The target is an [Fe-S]-binding protein from Verrucomicrobiota.

Target sequence: MTTPTTHSGSTGPKVGSEKLVKLSEAAASHLMGLLQKKEYPMGALKVSVVGGGCSGLQYQMELVPGAGPKDIVVESRGVRISVDPKSAVFISGSEVDFSTDLLKGGFRVTNPNARATCSCGDSFST

Starting minibinder: SPYEEMKREMIEFLMQFRRWALEYFEDELEEARRNGGSEEEIERILREKREAMRVIEEMFAAVN

A model of the two together, with the target as the first chain:
């Protein structure tokens, strides 16, 4: 049996709460299916905020086999979300949803810190 | 009261959150300097830090 070693020092994942970021039921259900297909038993949804997009900041989301060593990890509805501490600042309080809308389907983020969002919903400014 | 308990919990969350963000930026700056990062790269990290700290301060202000 392999036991990951976590120290209280400068290494290991940080454990956050749903106050930071959470998943809707629809998003969690969809992600569980995707993580199973990828065969990622320690997998997570990595959420990042980077510069770019029509409003200055942009969300990036990808499935990863495990949380990054410096990331904050939140478990929401049985699914792990992994967020670097910089990105966490800009998405704090957000909910990740999933929609089957024909025009704007896919994952979307409702972010209380956003002052403006692009019509596509993939970018925002503070 | 329930209101004051919620406010305290939010402040504690924001304090932990700020600690993690500051640690992240310190680590990024240290790594960039150790690896010979360009002045442009270091300045970008500092700009991101300033913006992140501004957002965190706004979150603290909104609790009050």
């Amino acid at each position: 049996m392999t036991t990951p070693t976590t120290h209280s020092g400068s290494t290991g994942p940080k454990v956050g709460s749903e106050k930071l970021v959470k998943l809707s039921e629809a998003a969690a259900s969809h992600l569980m299916g995707l993580l199973q297909k990828k065969e990622y038993p320690m997998g997570a949804l990595k959420v990042s905020v980077v510069g770019g997009g029509c409003s200055g900041l942009q969300y990036q989301m990808e499935l990863v086999p495990g949380a990054g060593p410096k990331d904050i990890v939140v478990e929401s509805r049985g699914v792990r979300i992994s967020v670097d501490p910089k990105s966490a600042v800009f998405i704090s309080g957000s909910e990740v949803d999933f929609s089957t809308d024909l025009l704007k389907g896919g994952f979307r983020v409702t972010n209380p810190n956003a002052r403006a969002t692009c019509s596509c919903g993939d970018s925002f400014s503070t | 009261s329930p209101y004051e308990e919620m406010k305290r919990e939010m402040i504690e969350f924001l304090m932990q959150f700020r600690r993690w963000a500051l640690e992240y930026f310190e680590d990024e700056l240290e790594e960039a300097r150790r690896n010979g990062g360009s002045e442009e790269e270091i300045e970008r990290i500092l700009r991101e830090k300033r913006e992140a700290m501004r957002v965190i301060e706004e979150m603290f202000a909104a609790v009050n």

All structures and effects on binding described here are computed estimates, and none has been tested experimentally.

The modeled complex suggests that F13W with I56L tightens binding relative to the starting design. On the binder's first helix, F13 lies against target K19 and L20, while the larger W13 retains L20. On the second helix, L56 meets target V89 just as isoleucine does. Elsewhere, binder W20 loses target G16, but Y24 reaches target D84 and D27 forms a salt bridge with target K70, so the gain may be partly indirect. Both replacements enter the parent sequence.

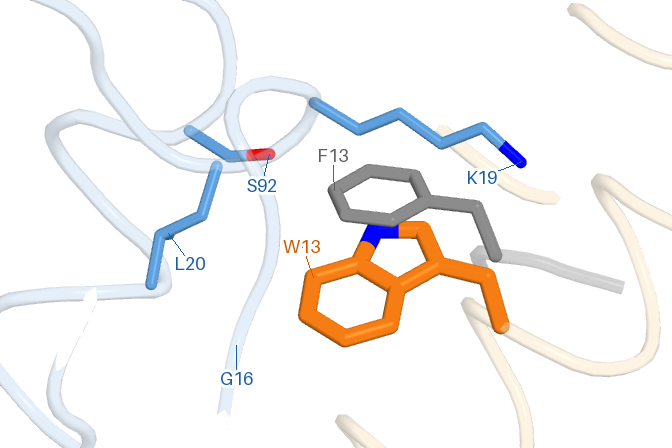
F13W beside target G16, K19, L20 and S92, with the old side chain gray, the new one orange and target residues blue. Only one of the repeated predictions is pictured each time, with dashes for its possible hydrogen bonds; the discussion ignores those that don't recur across predictions.

As a result of W20H and E48L, much of the parent's predicted affinity is lost. Binder W20 rests against target K14, I72 and P85, whereas H20, in a different pose, hydrogen-bonds to target N113 and the S92 backbone. L48 meets target P85 and K86, where E48 only grazes K86 and F90. The broad indole may hold an orientation that these new contacts cannot make up for. Neither replacement is kept.

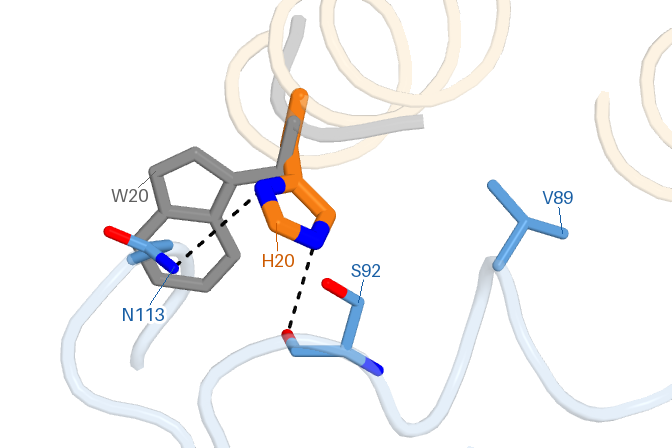
W20H near target V89, S92 and N113, with the old binder laid onto the new pose.

The next mutant pairs E9Y with W20E, and its predicted hold on the target is far looser. Binder E9 has no consistent partner, while W20 covers target K14, I72 and P85. The mutant cannot be placed reliably, but a carboxylate seems a poor substitute for an aromatic ring against isoleucine and proline. The parent sequence stands.

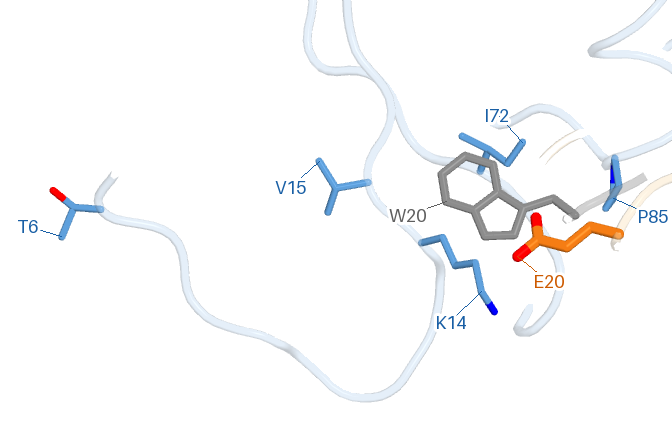
W20E with target K14, V15, I72 and P85.

Modeling suggests that Y24T with A52R greatly loosens binding. In the parent, binder Y24 lies across target D84, P85 and K86, and A52 fits against target V89 and F90. No dependable arrangement emerges for the mutant. Threonine may lack the ring's reach, and arginine may crowd a hydrophobic spot suited to a methyl group. Both are dropped.

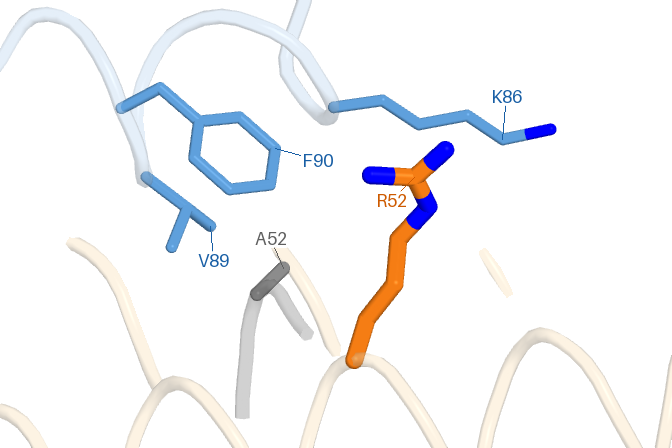
A52R with target K86, V89 and F90.

With A21G, Y24V and E48V, predicted affinity falls sharply. Binder A21 only brushes target P85 and V89, and E48 is similarly marginal, so the main contact at stake is that of Y24 with target D84 to K86. The mutant's placement is uncertain. Losing the ring is a plausible cause, and glycine may also weaken the helix. The parent is retained.

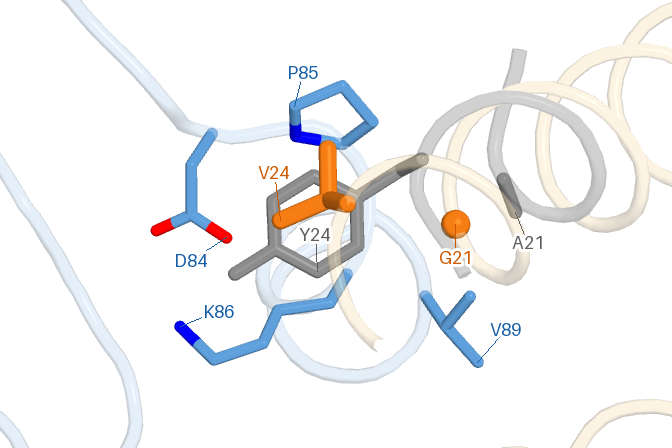
Y24V and A21G with target D84, P85, K86 and V89.

The replacements E51V and E58K leave the binder with a looser predicted hold. V51 preserves the contact with target F90. K58, however, turns a salt bridge with target R115 into a close pairing of positive charges, and binder R54 loses its hydrogen bond to target T126. Either lost interaction could contribute, and neither replacement is carried forward.

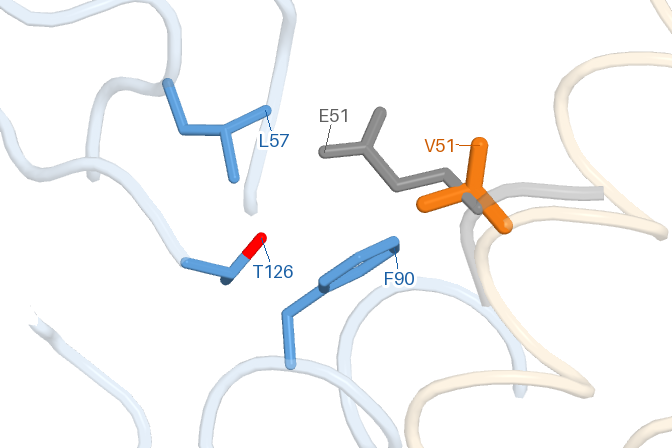
E51V with target L57, F90 and T126.

The model suggests that A21R with F25L binds far more weakly than the parent sequence. Binder A21 sits just within reach of target P85 and V89, and F25 leans on target K86. The mutant has no trustworthy pose, but arginine may be too large and polar for that gap, and leucine offers the lysine no aromatic face. The parent stays.

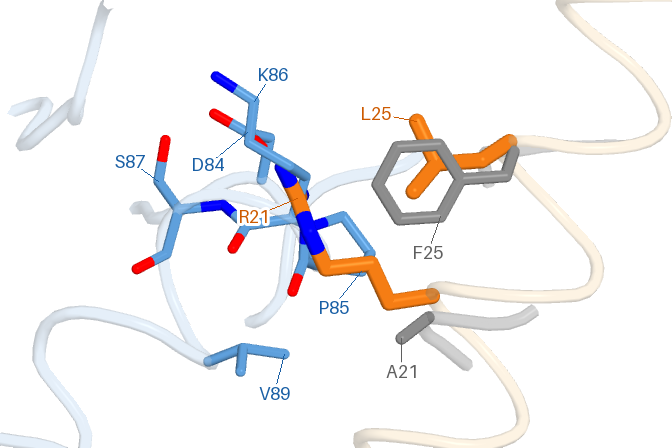
A21R and F25L, laid onto the earlier design's pose, with target D84, P85, K86, S87 and V89.

As a result of A21M and E51L, predicted affinity drops. M21 engages target P85 and V89 more fully than alanine, and L51 stays on target F90. The binder shifts, however: W13 gains target S17 and E48 pairs with target K86, while Y24 leaves target D84, F25 leaves K86 and D27 parts from target K70. Extra bulk at position 21 may push the first helix out of place. The mutant is set aside.

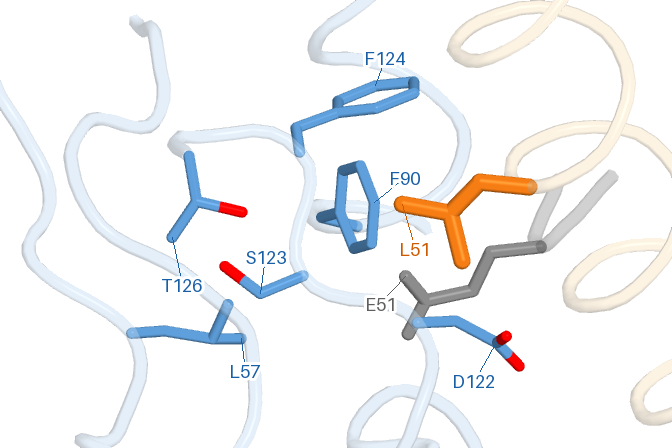
E51L with target L57, F90, F124 and T126.

For Y24H, E51I and R54N together, the expected hold is much looser. Each alters a working contact in the parent: binder Y24 with target D84 to K86, E51 with target F90, and R54's hydrogen bond to target T126. Histidine offers less surface and asparagine less reach, but without a reliable pose the loss cannot be apportioned. None is kept.

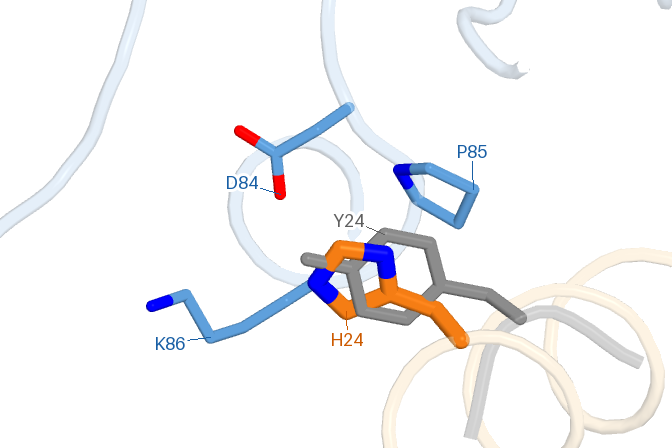
Y24H with target D84, P85 and K86.

Modeling indicates that F25W with V55A loosens binding greatly. Binder V55 nestles among target V89, F90 and T126, and F25 contacts target K86. The mutant finds no convincing placement. Alanine probably leaves the hydrophobic patch underfilled, though the bulkier ring at position 25 may also cost something. The parent sequence is unchanged.

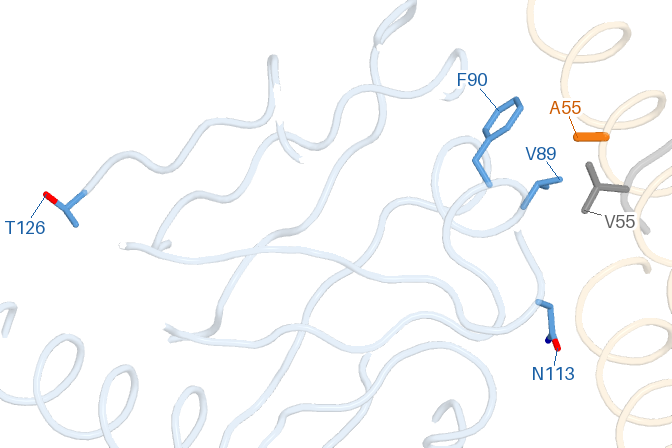
V55A with target V89, F90, N113 and T126.

Through E40A, L56N and E58R, predicted affinity is gained. Binder position 40 has no lasting target contact either way, and N56 largely withdraws from target V89. R58 gives up the salt bridge to target R115 but lies against it, as arginines can despite their like charge. Binder W13 trades target L20 for T3, P4 and a hydrogen bond to the T2 backbone, while binder F17 loses target I72 and A88. These mixed changes do not clearly explain the gain. All three replacements join the parent sequence.

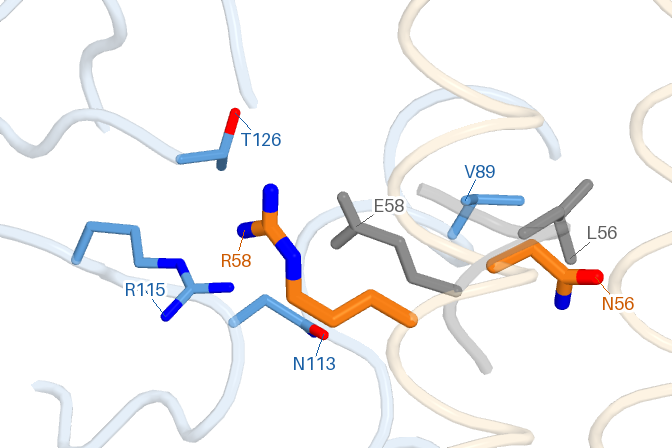
E58R and L56N with target V89, N113, R115 and T126.

The next change is E48R with R58Q, and the predicted hold is far looser than the new parent's. Binder E48 only skims target F90, while R58 rests on target R115. The mutant's pose is unresolved. Glutamine may not reproduce the arginine contact, and R48 could bring positive charge near target K86. Both are discarded.

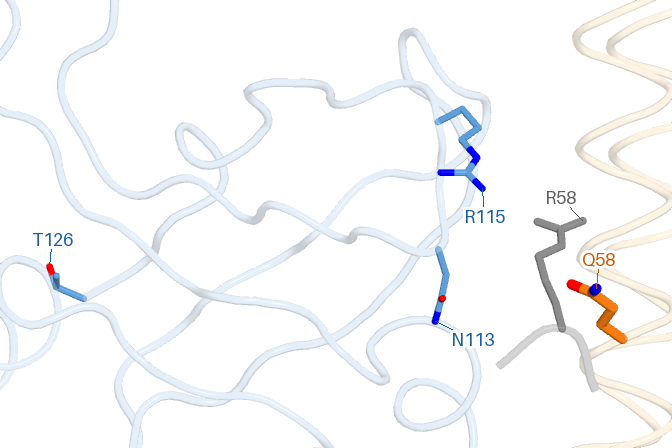
R58Q with target N113, R115 and T126.

The modeled complex suggests that E9F with E51N weakens binding substantially. Binder position 9 moves from target M1 to K19. N51 still touches target F90 but lacks the glutamate's hydrogen bond to target T126, and binder M59 loses target P112. The shorter side chain may anchor the second helix less well, although the contacts hardly account for so large a loss. The parent stands.

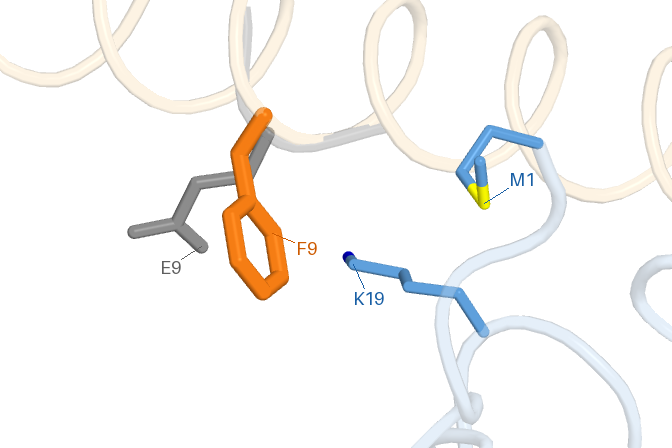
E9F with target M1 and K19.

As a result of F25W and N56D, predicted affinity falls steeply. Local contacts change little: W25 remains on target K86, and D56, like asparagine, scarcely reaches target V89. Farther away, binder W13 lets go of target T2, T3 and P4. The cause is unclear, though F25W has now appeared in two strongly weakened mutants. Neither replacement is retained.

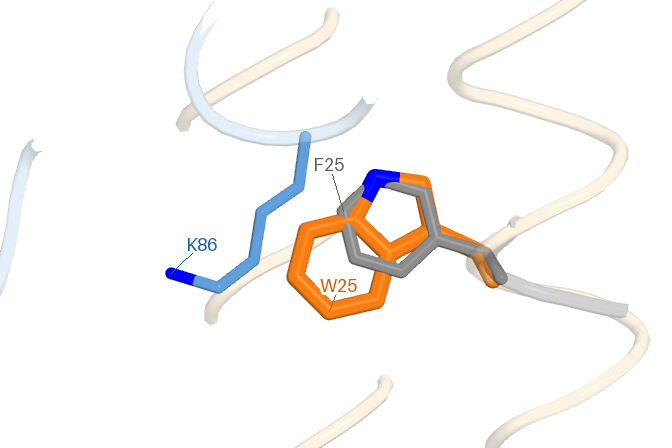
F25W with target K86.

With E5P, F17H and R54S, the computed hold is looser. Binder F17 touches target K19, L20 and S92, whereas H17 keeps L20 and hydrogen-bonds to S92. S54 loses the arginine's hydrogen bond to target T126, and binder W13 again leaves the target's N-terminus. Position 5 stays off the interface, though proline could disturb the helix. The new hydrogen bond apparently does not offset the losses, and the parent is kept.

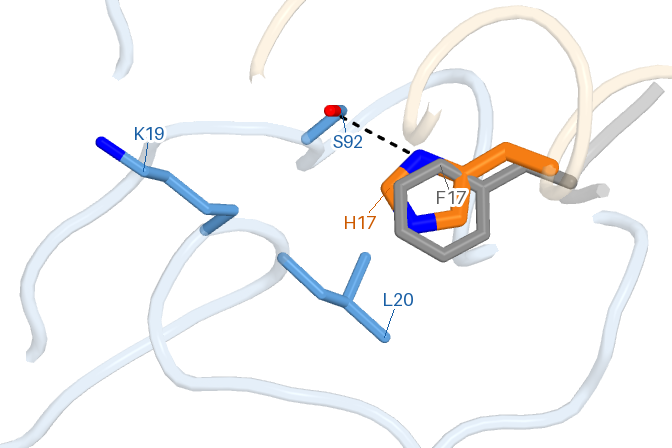
F17H with target K19, L20 and S92.

Modeling suggests that W13V, L14S and V55W together loosen binding severely. Binder W13 spans target T2 to P4, G16, S17 and K19, but valine merely grazes K19, and S14 loses a faint contact with target S92. W55 reaches target L57 and hydrogen-bonds to the V89 and F90 backbone. The pose shifts, pairing binder E48 with target K86 but separating binder M10 and F17 from target K19. Losses along the first helix seem to outweigh gains on the second, and the mutant is dropped.

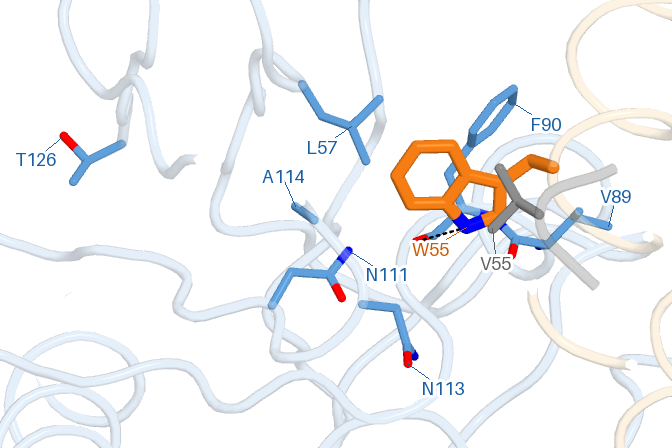
V55W with target L57, V89, F90, N113 and T126.

As a result of F17L and Y24W, predicted affinity rises. L17 settles against target A88 and V89, where phenylalanine contacts K19, L20 and S92. W24 keeps target P85 and K86 under a larger ring. Binder W13 leaves the target's N-terminus to regain L20 and hydrogen-bond to S92, and binder W20 picks up target P85. The smaller leucine may let the neighboring tryptophans seat better, though neither replacement is tested alone. Both are carried forward.

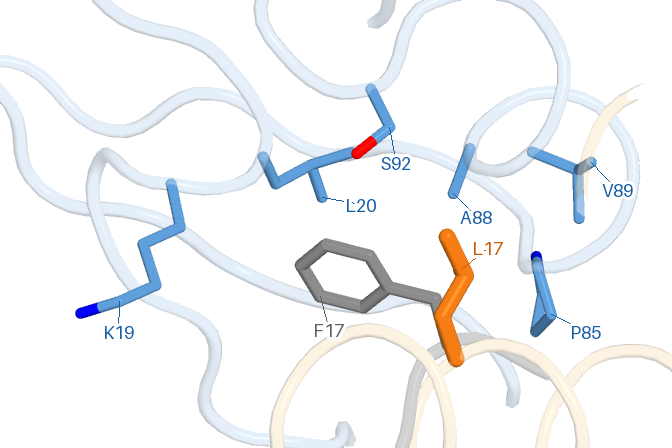
F17L with target K19, L20, P85, A88, V89 and S92.

This mutant is the best design overall, with a confidently modeled interface and far better predicted binding than the start. It carries F13W, F17L, Y24W, E40A, I56N and E58R.

Final sequence: SPYEEMKREMIEWLMQLRRWALEWFEDELEEARRNGGSEAEIERILREKREAMRVNERMFAAVN

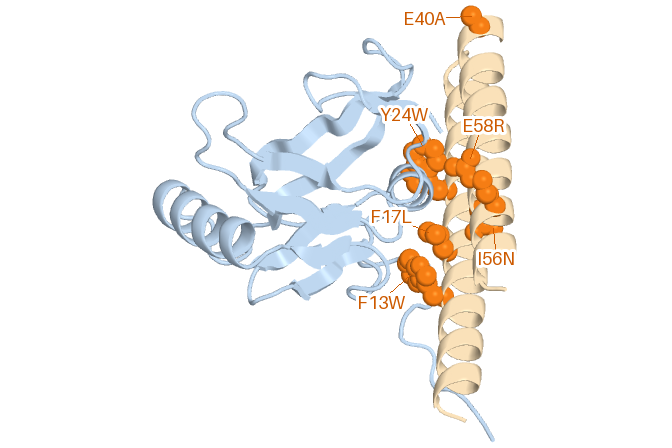
The final complex, with the target pale blue, the binder pale orange and side chains that differ from the start as orange spheres.

The predictions favor a first helix lined with large aromatics: W13 at target K19, L20 and S92, W20 at target K14, I72 and P85, tryptophan or tyrosine at position 24 over target P85 and K86, and F25 beside K86. Among them, L17 supplies a compact hydrophobic contact with target A88 and V89, and D27 pairs with target K70. On the second helix, they favor modest nonpolar side chains, A52 and V55, against target V89 and F90. Longer ones surround these: E51 on target F90, R54 bonded to target T126, R58 along target R115, and M59 at target S92 and N113.

The predictions argue against shrinking the rings at binder positions 13, 20 and 24, and against replacing A21, F25, E48, E51, A52, R54 or V55. Added bulk that gains local contacts while shifting the pose also fares poorly. Because every mutant combines replacements, these preferences are firmest where several agree, as with a large aromatic at position 24, alanine at 21 and glutamate at 51.